# Fitting a nanobody to a VapC toxin

The starting design is a 113-residue nanobody, and it has no settled way of sitting on its target: the prediction cannot place it with confidence. That target is a VapC family toxin from a type II toxin-antitoxin system of Maricaulis sp., possibly just one domain of it. All structures and outcomes here come from a prediction model, not from measurement, and real binding may differ.

Target sequence: MSSCILDASVAVKWFIDDILTPQALRAGREYTCSAPSLILSEVANGLWKYARRGDVSVADCREALSKLPALTVLHSSTDLVADAIDMAVDLDHPVYDCQYLALARQQSRPILSADKRLLSLAHDRLGLETIDLADIEPEVPAP

Starting nanobody: EVQLVESGGGVVQPGGSLRLSCVASRIFSVFPWMAWYRQTPGNQRDWLATITSSGKTYYADSVKGRFTVSRDNAKNTVYLQMNSLRPEDTALYYCRDELFDYWGQGTLVTVSS

Predicted complex (target, then binder):
């Protein structure tokens, strides 16, 4: 089984219906997914945007967050932050994304994301292997 | 550790209908995506239909218009209504939790012709 580092743009699609949710579900089966523990806060913030619009309940958000550690291996920011700040300075880019990039470089694993800006940064500035979520072949055909 | 139990399979004539049920062994929240698959001997399991936590549905072309997936979250149950059944629908039918990849034991549907 292949491994990857994923970000909140993918993980939110496990819990909020999206056109790319079939690809996100396939990725969860095809990859051993890992992420910085920061992803918990980022997914929580993503879910909050839906909750404030009334699209999901707070109880649904809490349950999604409780299940997230079963879907992705979490890596402590303590082990990443030194590399992340160095990378953020070098790239002139916020440290939040750099935790994902630092983990991907540290583990020699591709970055899987639906965020094309993060993928471009990873590939063009850091030479990292990238996987665009949109390019994954889903098990469930799109409508 | 979650068990999924399918039921409702049986023998029907071509053109007939069946409703399959999938009940979880414990109460689930609203988030699991649930799906139906079927398998004939010697073949891989074929995806048929998916229902999301919000109730959106997706269907394989082979069953679109004939099969309807639905869910009752209060009963932690997912249904597959199968209409206009054909001999090629004969298979072992499984439900699956798409997020945690749990499968039921399957329920046999035989369309006799």
């Amino acid at each position: 089984m292949s491994s990857c580092i994923l970000d909140a743009s993918v993980a939110v699609k496990w819990f909020i219906d999206d056109i790319l949710t079939p690809q996100a579900l396939r990725a969860g089966r095809e990859y051993t997914c890992s992420a910085p523990s920061l992803i918990l806060s980022e997914v929580a913030n993503g879910l909050w945007k839906y909750a404030r619009r009334g699209d999901v309940s707070v109880a649904d958000c809490r349950e999604a967050l409780s299940k997230l550690p079963a879907l992705t291996v979490l890596h402590s920011s303590t082990d990443l932050v030194a590399d992340a700040i160095d990378m953020a300075v070098d790239l002139d880019h916020p440290v939040y994304d750099c935790q994902y990039l630092a983990l991907a470089r540290q583990q020699s694993r591709p970055i899987l994301s639906a965020d094309k800006r993060l993928l471009s940064l990873a590939h063009d500035r850091l030479g990292l292997e990238t996987i665009d979520l949109a390019d994954i072949e889903p098990e469930v055909p799109a409508p | 550790e979650v068990q999924l139990v399918e039921s409702g399979g049986g023998v029907v004539q071509p053109g007939g209908s069946l409703r399959l049920s999938c009940v979880a062994s414990r109460i689930f929240s609203v988030f699991p995506w649930m799906a139906w698959y079927r398998q004939t001997p010697g073949n891989q399991r074929d995806w048929l239909a998916t229902i999301t936590s919000s109730g959106k549905t997706y269907y394989a072309d082979s069953v679109k218009g004939r099969f309807t997936v639905s869910r009752d979250n209060a009963k932690n149950t997912v249904y597959l209504q199968m209409n206009s059944l054909r001999p090629e629908d004969t298979a072992l039918y499984y439900c699956r939790d798409e997020l945690f990849d749990y499968w039921g034991q399957g329920t046999l549907v035989t369309v006799s012709s």

Residues are numbered sequentially along each chain, not by an antibody scheme. Every substitution is in the nanobody, and each variant is built on the running best and compared with it.

## 1. S29Q + S53Y

Does S29Q + S53Y give the target a stronger partner than the starting design? No, the prediction is for a roughly equivalent one.

With the larger side chains, Q29 in CDR1 grazes the target's K67, while Y53 in CDR2 lies against the target's F15 and D60 and hydrogen-bonds to the D60 backbone. These contacts bring no clear advantage, so the starting design stays.

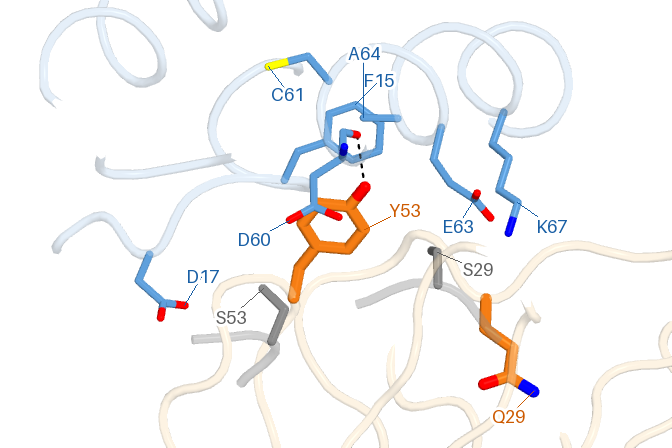
S29Q and S53Y near the target's F15, D60 and K67, with old side chains in gray, new ones in orange and target residues in blue. Throughout, dashed lines are the polar contacts of just the one model drawn; the text counts only contacts that most of the models share.

## 2. F100Q

How does F100Q affect the binder? It probably underperforms the running best.

An aromatic ring in CDR3 gives way to a polar amide. Neither version has a reliable placement, so no contact explains the drop, though losing a hydrophobic surface may matter.

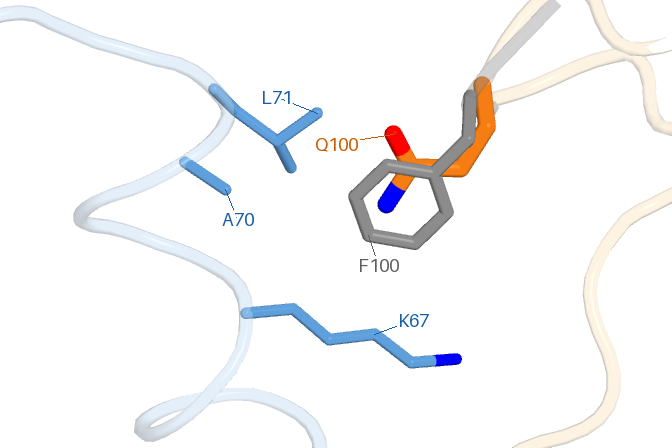
F100Q with the target's K67, A70 and L71.

## 3. Y58W

Does the Y58W variant hold onto the target as well as the running best? Yes, about as well in the prediction.

The bigger ring in CDR2 rests on V140, P141 and P143 in the target's C-terminal tail and forms a hydrogen bond with the P141 backbone. Prolines are natural partners for aromatic rings, but with no clear gain the substitution is not kept.

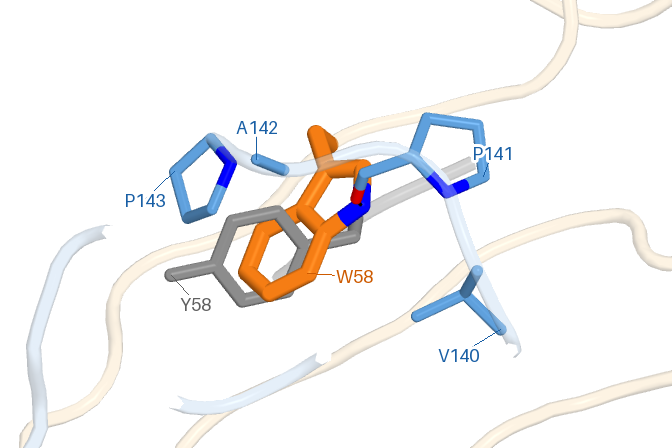
Y58W beside the target's V140, P141, A142 and P143.

## 4. T52R + Y58W

Does T52R + Y58W make a stronger partner? No, it is predicted to make a weaker one.

This variant cannot be placed with confidence. Since Y58W alone is about neutral, suspicion falls on T52R, which may be too long or too charged for this spot in CDR2.

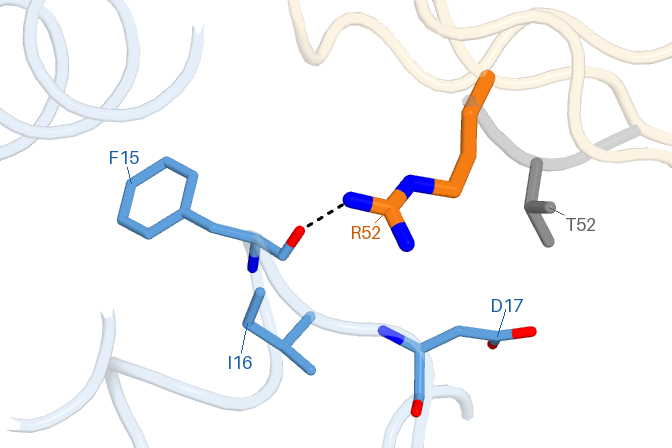
T52R near the target's F15, I16 and D17.

## 5. F100D

What does F100D do to the design? It likely falls below the running best.

Again there is no dependable pose to interpret. An amide and an acid have now both fared worse than phenylalanine, suggesting that this CDR3 position prefers a large nonpolar group.

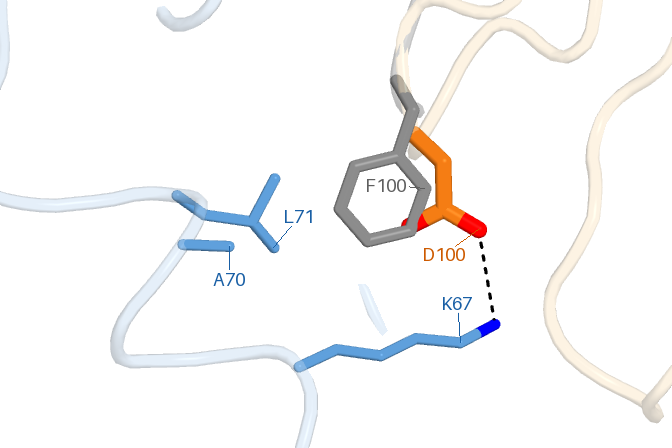
F100D with the target's K67, A70 and L71.

## 6. T50V + D101N

Does the T50V + D101N variant hold on as well as before? Yes, and it is predicted to hold far better.

The nanobody now settles onto the target, although V50 in CDR2 makes no lasting contact and N101 in CDR3 only brushes the target's R29. One substitution swaps a hydroxyl for a methyl, and the other removes a negative charge. Such sparse contacts don't explain the gain, and neither change can be credited alone. Both are carried forward in the new running best.

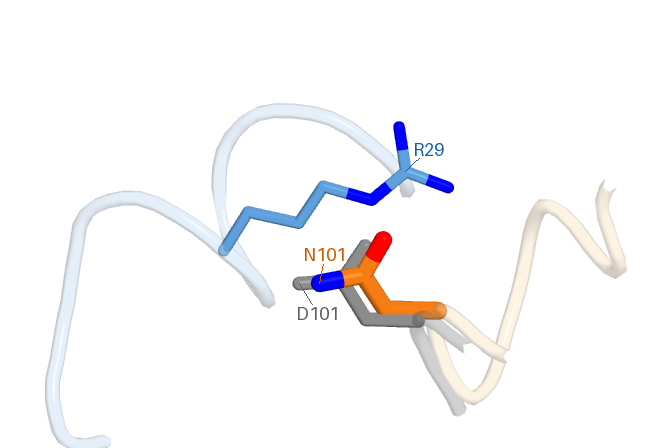
D101N beside the target's R29.

## 7. K56R

Is the K56R variant a stronger partner for the target? No, the model expects a weaker one.

K56 in CDR2 has no consistent contact, whereas arginine forms a salt bridge with the target's D17. The binder's T52 also packs against D17, and its N101 gains a hydrogen bond to the target's R29. However, the binder's W33 and the backbone of its S54 lose their hydrogen bonds to D17. The new salt bridge may be disrupting an arrangement worth more than itself.

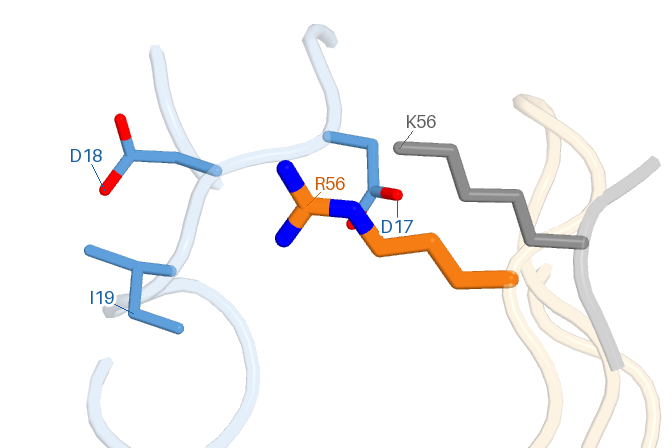
K56R near the target's D17, D18 and I19.

## 8. E98D

How does the binder fare with E98D? It probably underperforms the running best by a wide margin.

E98 in CDR3 engages the target's R29 through a salt bridge and a backbone hydrogen bond, while sitting close to the like-charged target residue E139. With aspartate, the whole pose becomes uncertain. The shorter side chain may keep the cost of the charge while reaching R29 less well.

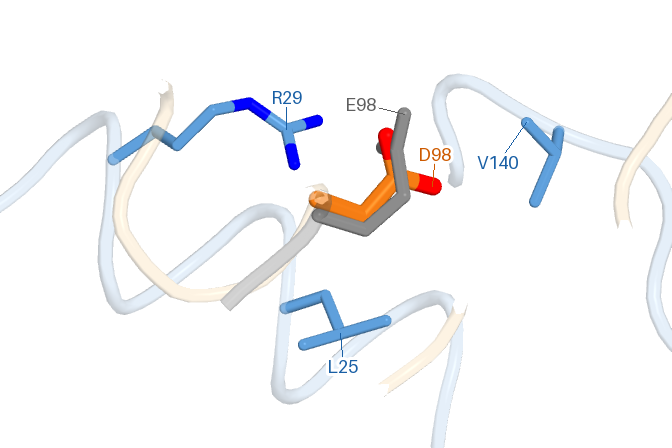
E98D among the target's L25, R29 and V140.

## 9. L99A

Does the L99A variant keep its grip? No, its predicted hold is much weaker.

L99 in CDR3 nestles against the target's W14, F15, L25 and L71, a hydrophobic patch on its helices. Alanine is too small to cover that surface, and the nanobody no longer has a reliable placement. The leucine looks like an anchor.

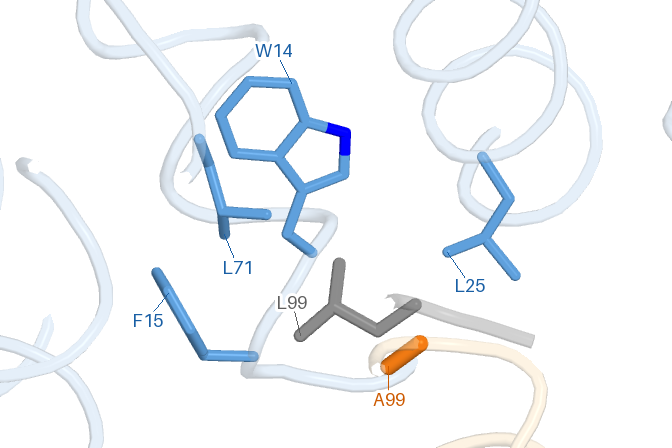
L99A facing the target's W14, F15, L25 and L71.

## 10. V50A

Does V50A give the target a stronger partner? No, a far weaker one, according to the prediction.

V50 has no persistent target contact, and alanine only skims the target's P141. Elsewhere the binder's T52 gains packing on the target's D17, but its W33 loses the hydrogen bond to D17 and its Y58 comes off the target's P143. Valine's bulk may help keep these binder residues in position.

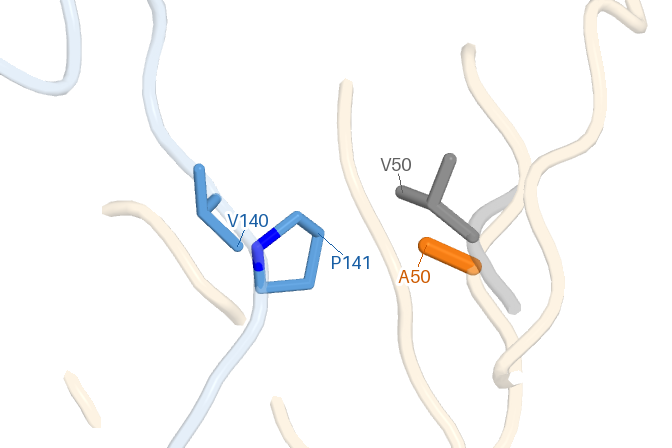
V50A near the target's V140 and P141.

## 11. E98L

What effect does E98L have? It probably outperforms the running best, and by a lot.

The glutamate's bonds to the target's R29 go, but so does its charge clash with the target's E139. Leucine instead packs against the target's L25 and V140. The binder's R96 shifts its packing from R29 to E139, and the backbone of its S53 gains a hydrogen bond to the target's D17. This site seems to reward nonpolar contact more than either acid. E98L joins the running best.

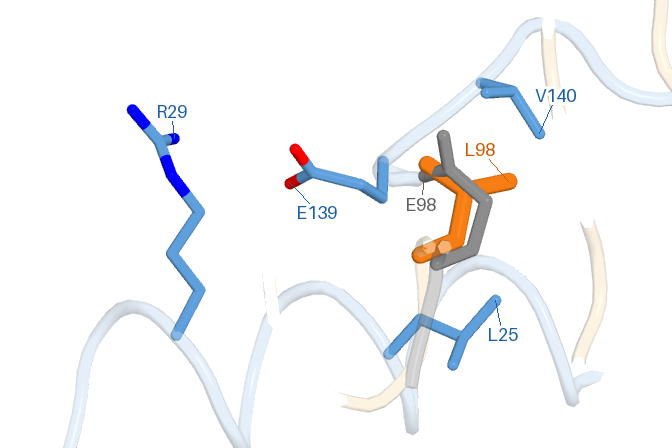
E98L among the target's L25, R29, E139 and V140.

## 12. T52S

Does the T52S variant hold on as well as the running best? No, it is modelled to hold less well.

Both threonine and serine hydrogen-bond to the target's D17, and the binder's Y58 even adds contact with the target's A142. The contacts don't account for the decline. Perhaps threonine's extra methyl steadies this part of CDR2.

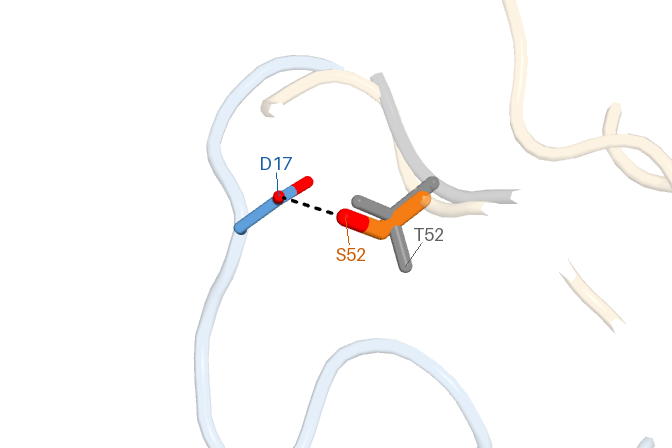
T52S beside the target's D17.

## 13. V30S

Does V30S make the nanobody a stronger partner? Yes, the prediction is for a stronger one.

V30 in CDR1 leans on the target's E63, while serine offers a hydrogen bond to the target's D60. The binder's neighboring F31 also settles against the target's F15, E63 and A64. A small hydroxyl plausibly suits this acidic stretch of helix and leaves room for the ring next door. V30S is carried forward.

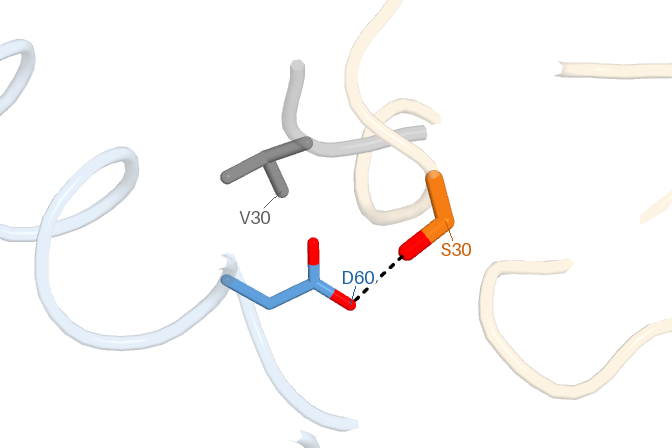
V30S near the target's D60, with the old binder laid onto the new pose.

## 14. R96G

How does R96G compare with the running best? It probably does much worse.

R96 in CDR3 sits near the like-charged target residue R29 but makes a salt bridge with the target's E139. Glycine loses steady contact altogether. Hydrogen bonds also vanish from the binder's W33 and S53 backbone to the target's D17, and from its S29 to the target's E63. The lost bridge and a more flexible loop could both contribute.

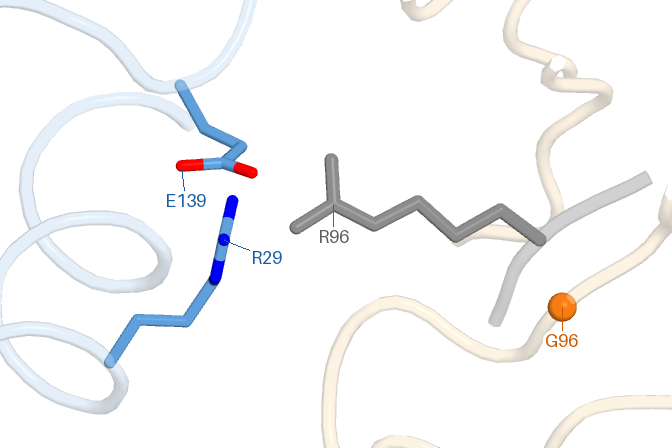
R96G with the target's R29 and E139.

## 15. F31Y + W33Y

Does the F31Y + W33Y variant hold the target as well as before? No, its computed hold is far weaker.

In CDR1, F31 lies against the target's F15, E63 and A64, but Y31 only grazes its K67. Y33 keeps the tryptophan's hydrogen bond to the target's D17 and its packing on T21, P22 and L25, yet stops packing on D17 and V140. The binder's S53 loses its bonds to D17 too. Staying aromatic is apparently not enough, though the blame cannot be divided between the two substitutions.

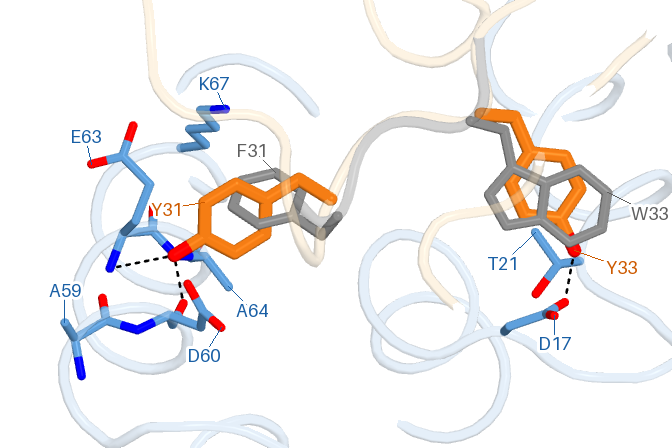
F31Y and W33Y near the target's D17, T21, E63, A64 and K67.

## 16. V50M

Would V50M give the target a stronger partner? No, the expectation is a weaker one.

In the current running best, V50 touches the target's V140, and methionine does the same. But the binder's W47 loses its contact with V140, and its Y58 loses a hydrogen bond to the target's P141 backbone, despite some new packing elsewhere. The longer chain may crowd its neighbors. With alanine also faring badly, valine looks well sized.

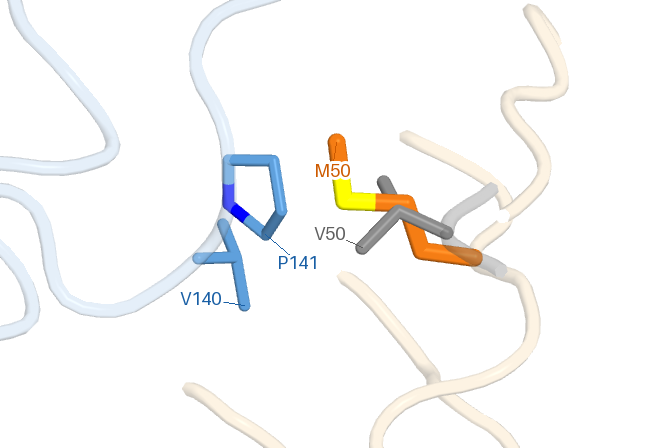
V50M beside the target's V140 and P141.

## 17. F31L + L99I

How does F31L + L99I affect the binder? It likely falls far short of the running best.

L31 keeps none of the phenylalanine's steady contacts. I99 still meets the target's W14, L25 and L71 but misses its F15. Both positions thus let go of F15, which suggests that shape matters as well as hydrophobicity. Either substitution, or both, could be responsible.

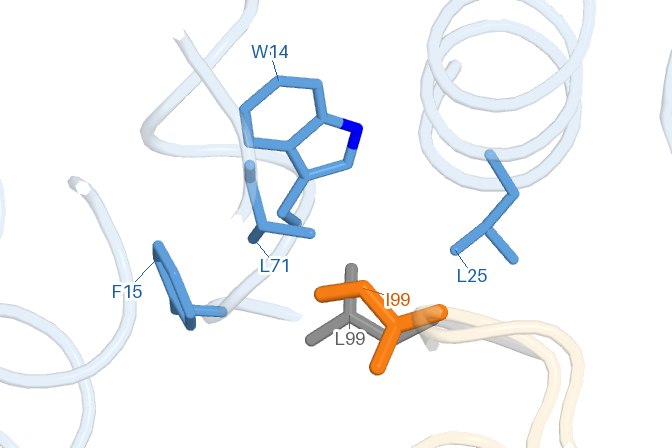
L99I facing the target's W14, F15, L25 and L71.

## 18. R26M + W33L

Does the R26M + W33L variant still hold on as well? No, it is predicted to hold much less well.

Methionine removes a positive charge in CDR1 near the target's K67 and makes no lasting contact itself. L33 retains packing on the target's T21 and L25 but gives up P22, V140 and D17, including the hydrogen bond. Losing the broad tryptophan ring is a plausible cause, though the two substitutions are not tested separately.

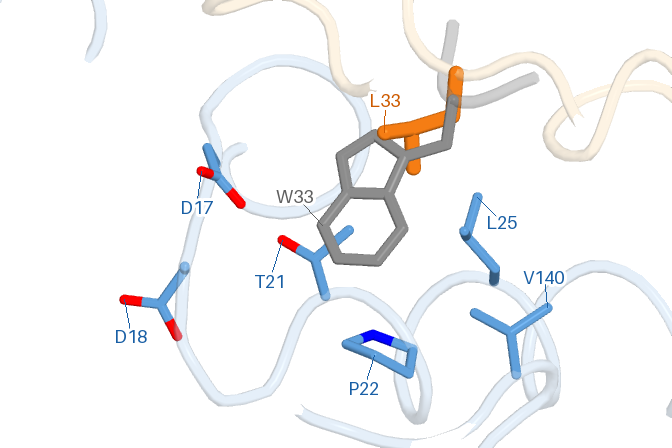
W33L among the target's D17, T21, P22, L25 and V140.

## The best design and what the target wants

The best design is variant 13, which carries V30S + T50V + E98L + D101N. It has a confidently modelled interface and is predicted to bind far better than the start.

Final nanobody: EVQLVESGGGVVQPGGSLRLSCVASRIFSSFPWMAWYRQTPGNQRDWLAVITSSGKTYYADSVKGRFTVSRDNAKNTVYLQMNSLRPEDTALYYCRDLLFNYWGQGTLVTVSS

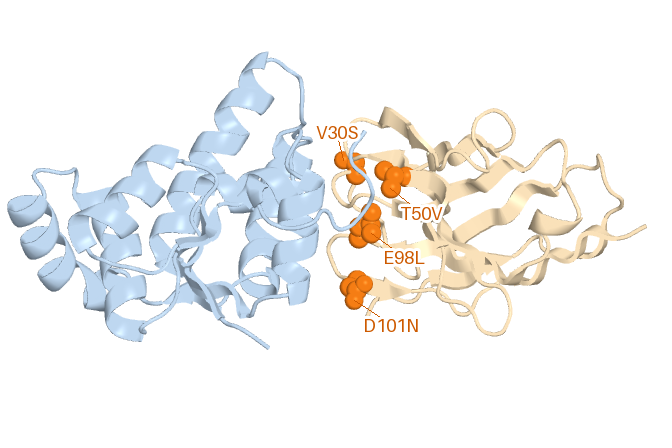
The final complex, with the target in pale blue, the binder in pale orange and side chains that differ from the start as orange spheres.

The predictions favor a hydrophobic CDR3 tip. The binder's L99 covers the target's W14, F15, L25 and L71, its L98 bridges the target's L25 and V140, and its F100 rests on the target's K67 and L71. In CDR1, the designs that fare best keep F31 against the target's F15 and the broad W33 reaching from the target's D17 to V140.

Around this core, the model favors small hydroxyl side chains facing the target's acids. The binder's T52, S53 and S54 bond to D17, its S30 to D60 and its S29 to E63. The target's tail is met by the binder's W47, a compact V50 and an aromatic at 58, with R96 pairing with the target's E139. The binder's N101 lies against the target's R29, though its benefit is never separated from that of V50.

The predictions argue against acids at binder position 98, polar residues at 100, and trimming 96 or 99. They also disfavor shrinking or lengthening V50, swapping T52 for serine, and adding arginine at 56 or probably 52. On this target, a new salt bridge can be worth less than the packing and hydrogen bonds it displaces.